Engineer: An arginine beside a run of helical isoleucines marks this site on the putative pre-16S rRNA nuclease of Wolbachia pipientis wMel.

The target sequence is: MLHRNPDEFLKSIPKDKRIMCLDMGEKQIGIAFSDKTQLIATAHSIYHRKNMSKDLGYLHRIFKENESGSMVIGLPLKMDEQETKWCKTIIQFANKIIKKYKVNIYLQDESFSTSIATHTLKITGISITKSKKIDDKISACIILQRTLDKINTIK

The starting minibinder, 88 residues long, is: GKEEVIEYMKEVHRKMLEDKKKDLDEQIKYALLAVEGIKYLLEEGHIELALTYIVNYLTGLEFFLETNPKMYYKLHKKFIKEIKKILN

The predicted pose of the binder on its target:
């Protein structure tokens, strides 16, 4: 089921399972997982996209391998037309996962407030942000941590 | 060890969220505890994990933006100042 309400998502989350998070890009997907107590997020990997069938199969396989029970997908809400089309593409992708694998998915708003944490990392001068690989993983981690903090404050 | 620091950082994050109405001095204590865990990870060469916890703390502050903006900016400033000290 697709959730935009954190209360509904919280009720759907299996106990003692990780939450898998996707930062959807056109060419790659950033991946993060929560711990089994669903308190803190950790960056995991970058998946380079192939096609719809292979992407869905890969994501479901690592979802299962990491003992996940639910998903979070970042939703970049903006007012311009191209951002709206990309949001629709993300929602369509989420619906395909739900249809095929029956996984509950929360859509986390990743608007400019996600960039506050990312921008802060940049101004600290940590040189490892020069690695594109690390930056993409961290983005998925920010999205997931935002959701985790929401659901842990309403319990 | 690495696993012990992971559990330590989880507890610090939990307390920051649980004690969200506590005064600035208590929240600064949690910020400094987070910095200590991050410092250990950097010293042990766990750079990606240290970055993860920097980001997690800063994300955790976001709930103050609406409820207590003065708290947000003071904690943000303090945390960044301390992180810069350990990075030189």
């Amino acid at each position: 089921m697709l959730h935009r309400n954190p209360d509904e998502f919280l009720k759907s989350i299996p106990k003692d399972k990780r939450i898998m998070c996707l930062d959807m890009g056109e060419k790659q997907i950033g991946i993060a997982f929560s711990d089994k107590t669903q308190l803190i997020a950790t960056a995991h990997s970058i998946y380079h996209r192939k096609n719809m069938s292979k992407d869905l199969g890969y994501l479901h396989r690592i979802f299962k391998e990491n003992e996940s029970g639910s998903m979070v997908i970042g939703l970049p809400l903006k007012m311009d037309e191209q951002e709206t089309k990309w949001c629709k593409t993300i929602i369509q992708f989420a619906n395909k996962i739900i249809k095929k694998y029956k996984v509950n998915i929360y859509l986390q708003d990743e608007s400019f407030s996600t960039s506050i944490a990312t921008h802060t990392l940049k101004i600290t001068g940590i040189s490892i942000t020069k690695s594109k690989k690390i930056d993409d993983k961290i983005s998925a981690c920010i999205i997931l941590q935002r959701t985790l903090d929401k659901i842990n404050t309403i319990k | 060890g690495k696993e012990e620091v992971i559990e330590y950082m989880k507890e610090v994050h939990r307390k920051m969220l649980e004690d969200k109405k506590k005064d600035l001095d208590e929240q600064i204590k949690y910020a400094l505890l987070a910095v200590e865990g991050i410092k250990y990870l950097l010293e042990e060469g766990h750079i990606e994990l240290a970055l993860t916890y920097i980001v997690n703390y800063l994300t955790g502050l976001e709930f103050f933006l609406e409820t207590n903006p003065k708290m947000y900016y003071k904690l943000h400033k303090k945390f960044i100042k301390e992180i810069k000290k350990i990075l030189n």

How do they meet?

Analyst: Every structure and binding verdict here comes from a predicted interface, not a measurement. The binder's third helix lies against target Ile138, Ile142 and that arginine, Arg146. Its first helix covers the target loop around Ile40, and its fourth reaches target Thr120 and Ile126. Each candidate alters the baseline, the best binder so far.

Engineer: What does K20R/I47E/T59V do?

Analyst: The modelled interaction gets stronger, making this the baseline. Binder Arg20 rests against target Thr153, which lysine only grazes. Val59 keeps threonine's contacts with target Gln145 and Arg146 and adds Ile142, a natural partner for a nonpolar side chain. Glu47 has no stable partner. No substitution can take the credit alone.

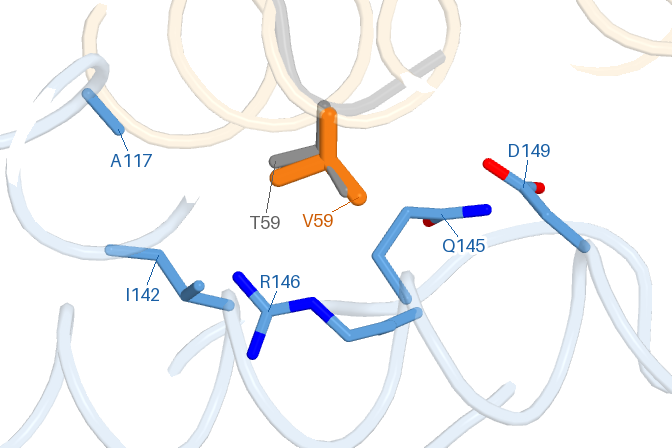
T59V beside target Ile142, Gln145 and Arg146, with the old side chain gray, the new orange and target residues blue. In every panel, a dashed line is a polar contact in that particular model; the text goes by what most predictions agree on, which may be fewer bonds.

Engineer: And L49T/L87M?

Analyst: Predicted binding is about level, so the baseline stays. Binder position 49 gives up only a faint contact with target Thr42, and Met87 meets target Ile126 as leucine does.

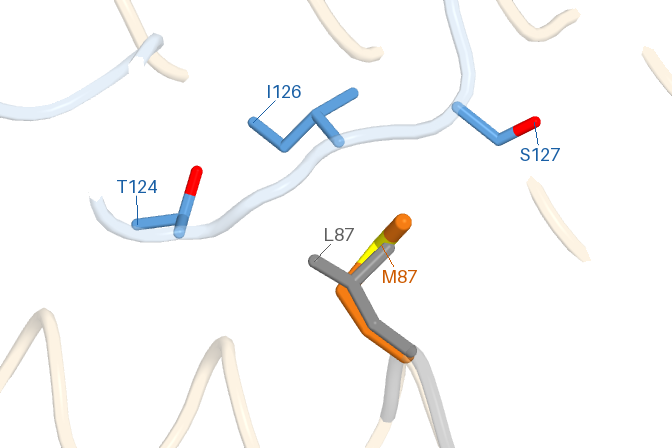
L87M near target Thr124 and Ile126.

Engineer: What about E48D/E62W?

Analyst: That weakens the modelled interaction and is dropped. Binder Asp48 preserves the salt bridge to target Lys137. Trp62 lies against target Phe112, Ile116 and Arg146 but cannot form glutamate's salt bridge to that arginine, a plausible cost.

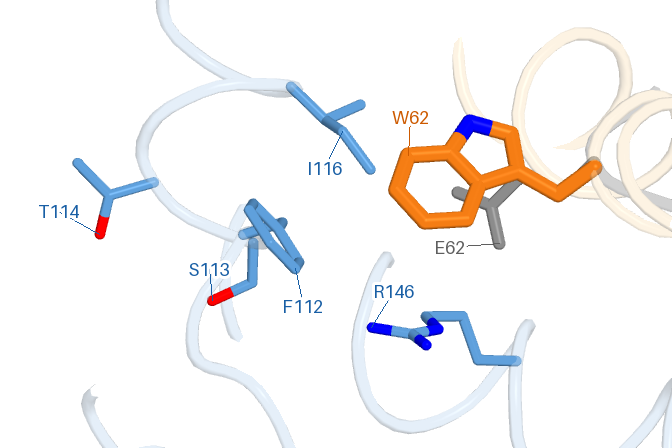
E62W among target Phe112, Ile116 and Arg146.

Engineer: How does K10H/E62H fare?

Analyst: Binding is predicted to weaken, and neither substitution is kept. Binder His10 lacks lysine's salt bridge to target Asp35 and hydrogen bond to Thr37. His62 offers target Arg146 a hydrogen bond in place of a salt bridge. Mostly neutral histidine may replace either charge poorly, though the binder also shifts position.

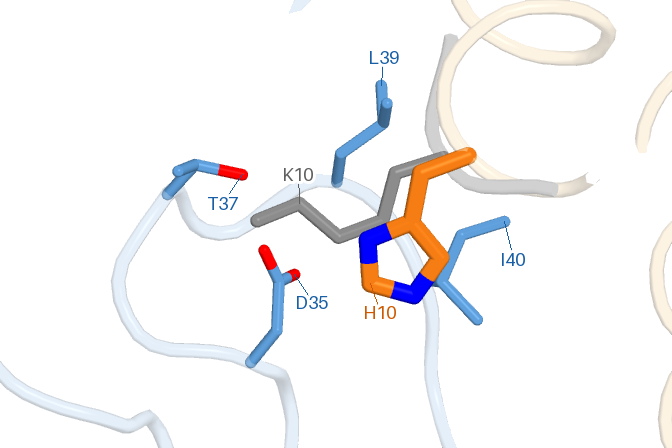
K10H beside target Asp35, Thr37 and Ile40.

Engineer: And L17K/Y53L/Y72V?

Analyst: The modelled interaction becomes far weaker, so the baseline stands. Binder Leu17 sits against target Asp149 and Thr153; lysine trades that packing for a salt bridge to Asp149. Leu53 only brushes target Ile40, where tyrosine makes fuller contact, and position 72 stays marginal. Binder His13 also loses its hydrogen bond to target Gln145, and Arg20 leaves target Thr153. These losses may outweigh the new charge pair.

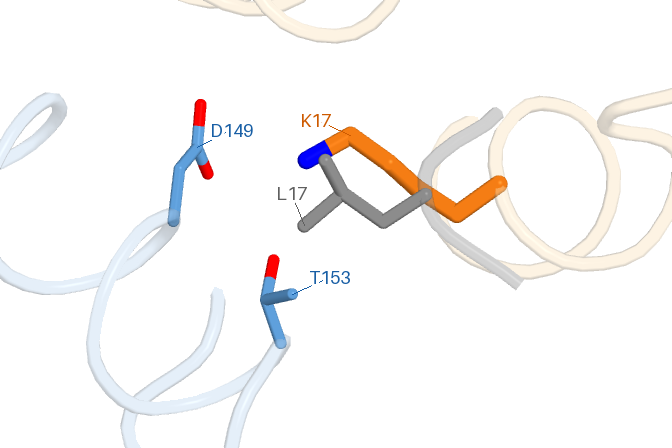
L17K beside target Asp149 and Thr153.

Engineer: What comes of K10I/H46E/V59T?

Analyst: Little changes in predicted strength, and nothing carries forward. Binder Ile10 gives up lysine's polar bonds but adds target Leu39, perhaps compensating with hydrophobic contact. Position 46 has no lasting contact either way, and Thr59 loses target Ile142.

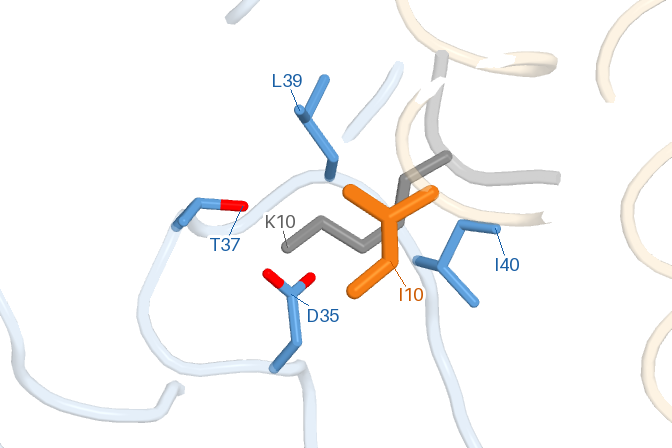
K10I near target Asp35, Leu39 and Ile40.

Engineer: And Y53L/E62H/L87V?

Analyst: The computed interaction is weaker, so this is set aside. Binder Leu53 again draws back from target Ile40, and His62 loses glutamate's contacts with target Ser113 and Arg146. Either could contribute, while Val87 still reaches target Ile126.

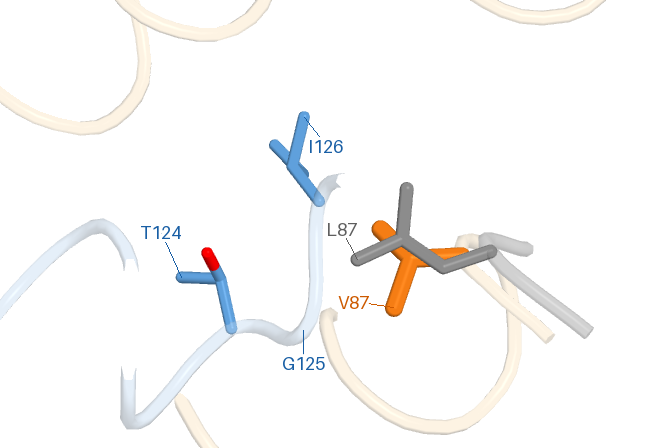
L87V beside target Thr124 and Ile126.

Engineer: What does R20Q do alone?

Analyst: It weakens the modelled interaction, so binder Arg20 stays. Glutamine scarcely reaches target Thr153, against which arginine rests. This lone substitution shows that the position matters, possibly through arginine's length or charge.

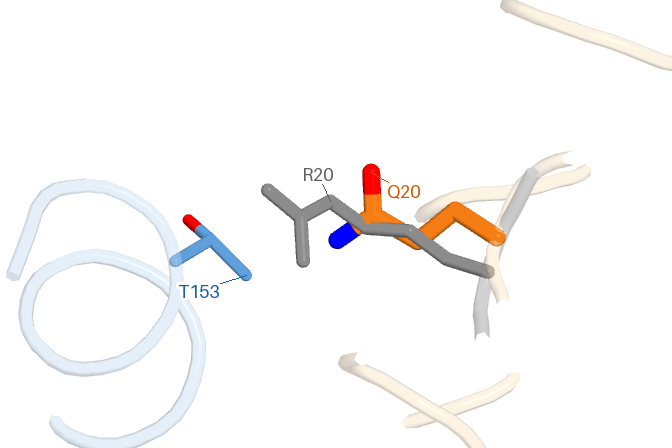
R20Q beside target Thr153.

Engineer: How about R20L/V55M/E62T?

Analyst: Predicted binding is much weaker, and the candidate is dropped. Binder Leu20 hardly meets target Thr153, and Thr62 touches target Ile116 instead of pairing with Arg146. The longer Met55 keeps target Ile142 but exchanges Ile138 for Ala117 and Leu121. Their separate costs are unknown.

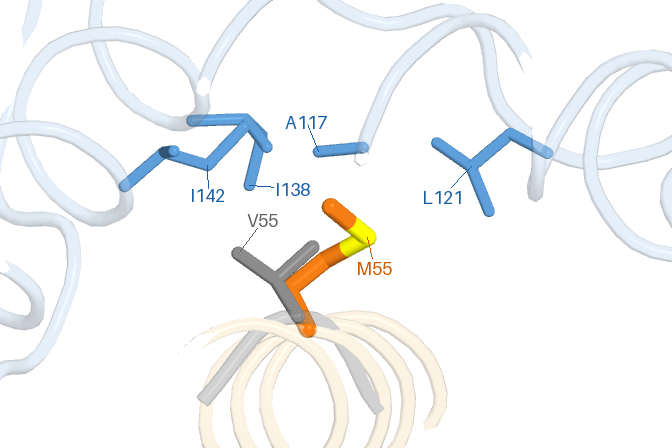
V55M among target Ala117, Leu121, Ile138 and Ile142.

Engineer: And Y57K?

Analyst: The modelled interaction holds about steady, leaving the baseline in place. Neither tyrosine nor lysine at binder position 57 engages the target consistently, which probably explains the tolerance.

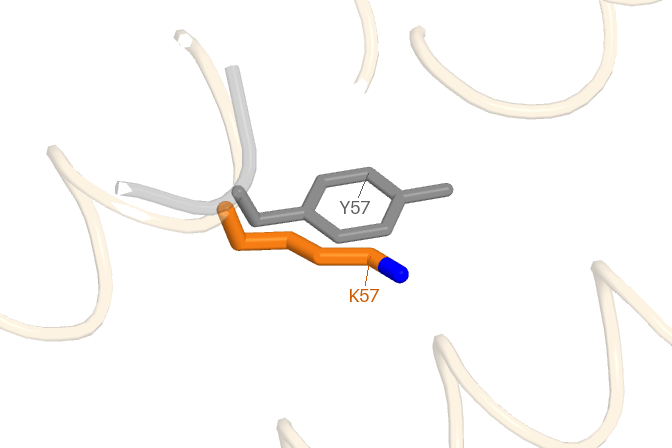
Y57K, with no target residue close enough to draw.

Engineer: What happens with R20N/N56S/V59W?

Analyst: The predicted interaction is far weaker, and the substitutions are discarded. The binder cannot be placed reliably, so its new contacts are unknown. In the baseline, Arg20 meets target Thr153, Asn56 hydrogen-bonds to the backbone of target Ala41, and Val59 fits against target Ile142, Gln145 and Arg146. Shorter side chains might fall out of reach, and tryptophan might crowd the target helix.

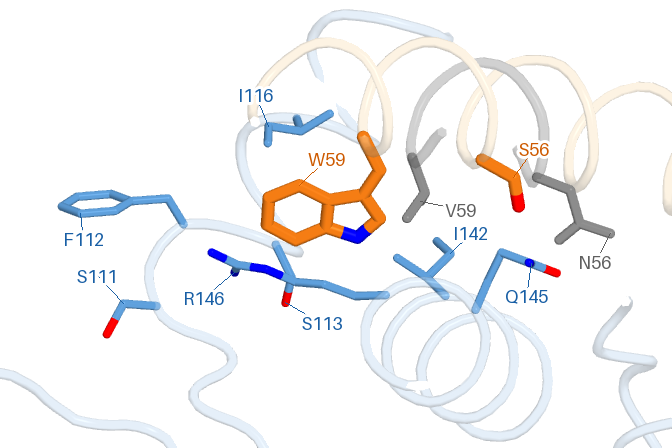
N56S/V59W with target Phe112, Ile142, Gln145 and Arg146.

Engineer: And L65Y?

Analyst: Computed binding is much the same, so leucine stays. Binder Leu65 skims target Ile116, whereas tyrosine lies against target Phe112. The salt bridge from binder Glu62 to target Arg146 disappears, perhaps offsetting the aromatic contact.

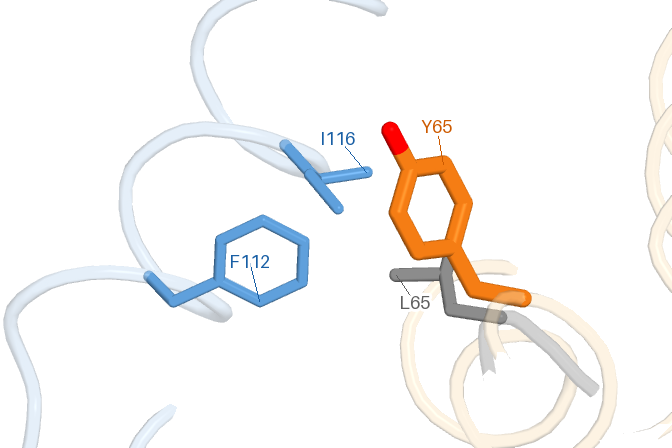
L65Y near target Phe112 and Ile116.

Engineer: What about K10I/E43K/L51I?

Analyst: Modelled strength hardly moves, and the baseline holds. Binder Ile10 again swaps polar bonds for contact with target Leu39. Position 43 has no regular partner before or after, and Ile51 retains target Ile138 while losing Leu121.

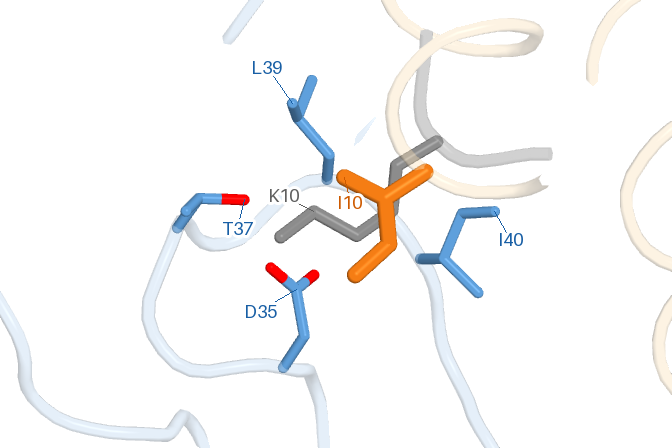
K10I beside target Asp35, Thr37, Leu39 and Ile40.

Engineer: And Y53M/L87I?

Analyst: The modelled interaction gets slightly stronger, and both substitutions enter the baseline. Binder Met53 meets target Ile40 and Ile87 meets target Ile126, just as their predecessors do. Both are hydrophobic matches, but the contacts do not explain the gain.

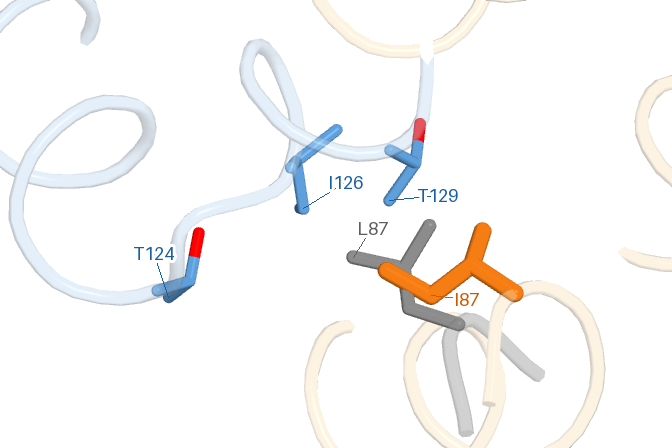
L87I near target Thr124, Ile126 and Thr129.

Engineer: How does T52N fare?

Analyst: Predicted binding strengthens slightly, so it carries forward. Binder Asn52 keeps threonine's contact with target Thr42 and adds hydrogen bonds to the backbone of Ala41 and Ala43. An amide can both donate and accept, which likely suits this target strand. Binder Asn56 also gains a hydrogen bond to target Gln145.

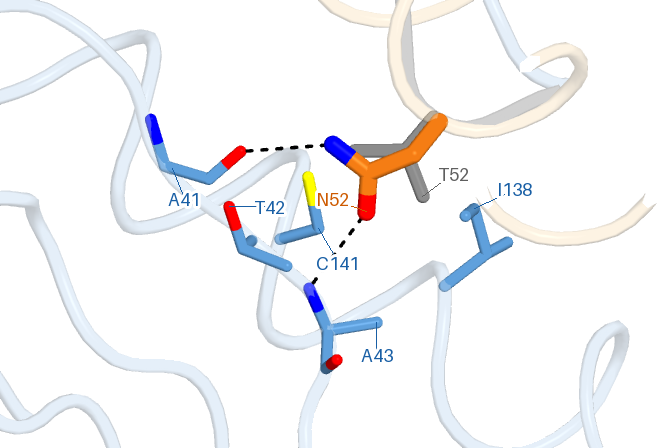
T52N beside target Ala41, Thr42 and Ala43.

Engineer: And K10I/N52S/V59T?

Analyst: The computed interaction is about unchanged, and the baseline remains. Binder Ser52 keeps the backbone bond to target Ala43 but not Ala41. Ile10 loses the polar bonds to target Asp35 and Thr37, and Thr59 loses target Ile142. The contacts leave unclear why this costs so little.

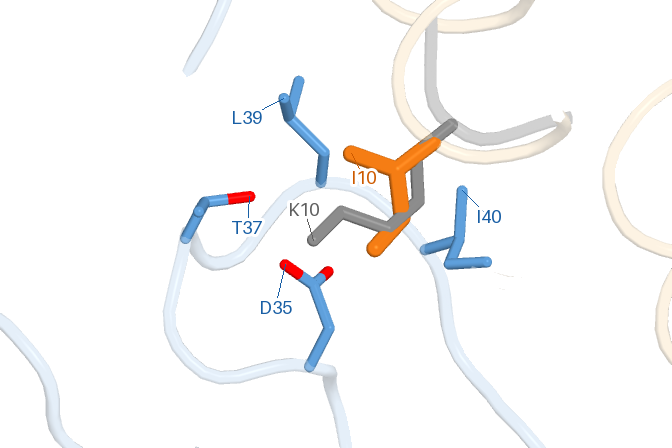
K10I with target Asp35, Thr37, Leu39 and Ile40.

Engineer: Which design is best overall?

Analyst: The one carrying K20R/I47E/T52N/Y53M/T59V/L87I, whose modelled interaction is far stronger than the start's, with a confidently predicted interface.

Its sequence is: GKEEVIEYMKEVHRKMLEDRKKDLDEQIKYALLAVEGIKYLLEEGHEELALNMIVNYLVGLEFFLETNPKMYYKLHKKFIKEIKKIIN

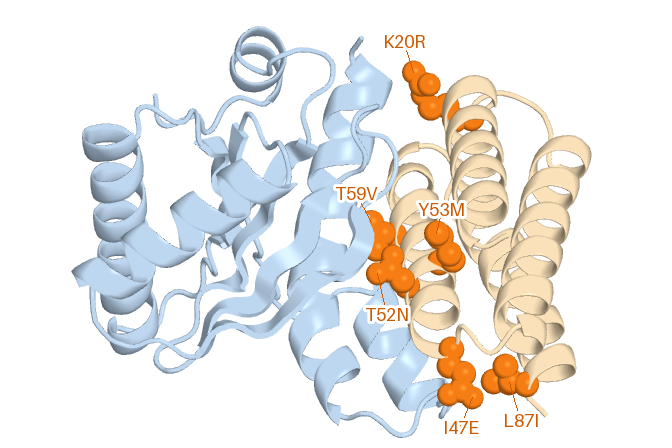
The final complex, with the target pale blue, the binder pale orange and side chains that differ from the start as orange spheres.

Engineer: What does this target want from a binder?

Analyst: The predictions favor a third helix with aliphatic side chains, Leu51, Val55 and Val59, against target Leu121, Ile138 and Ile142, though threonine at 59 is tolerated in combination. Beside them, they favor amides at binder positions 52 and 56 for the target strand's backbone, and acids at 48 and 62 for target Lys137 and Arg146.

Around that center, they favor binder Leu17 and Arg20 against target Thr153, and a hydrophobic residue at 87 for target Ile126. Binder His13 hydrogen-bonds to target Gln145 and Asp149 but is never varied, while position 10 accepts lysine or isoleucine.

The clearest thing to avoid is shortening binder Arg20. Every candidate that replaces Glu62 or carries Leu53 also has weaker predicted binding, as do those with His10, Lys17, Met55, Ser56 or Trp59, although those warnings all rest on combined substitutions.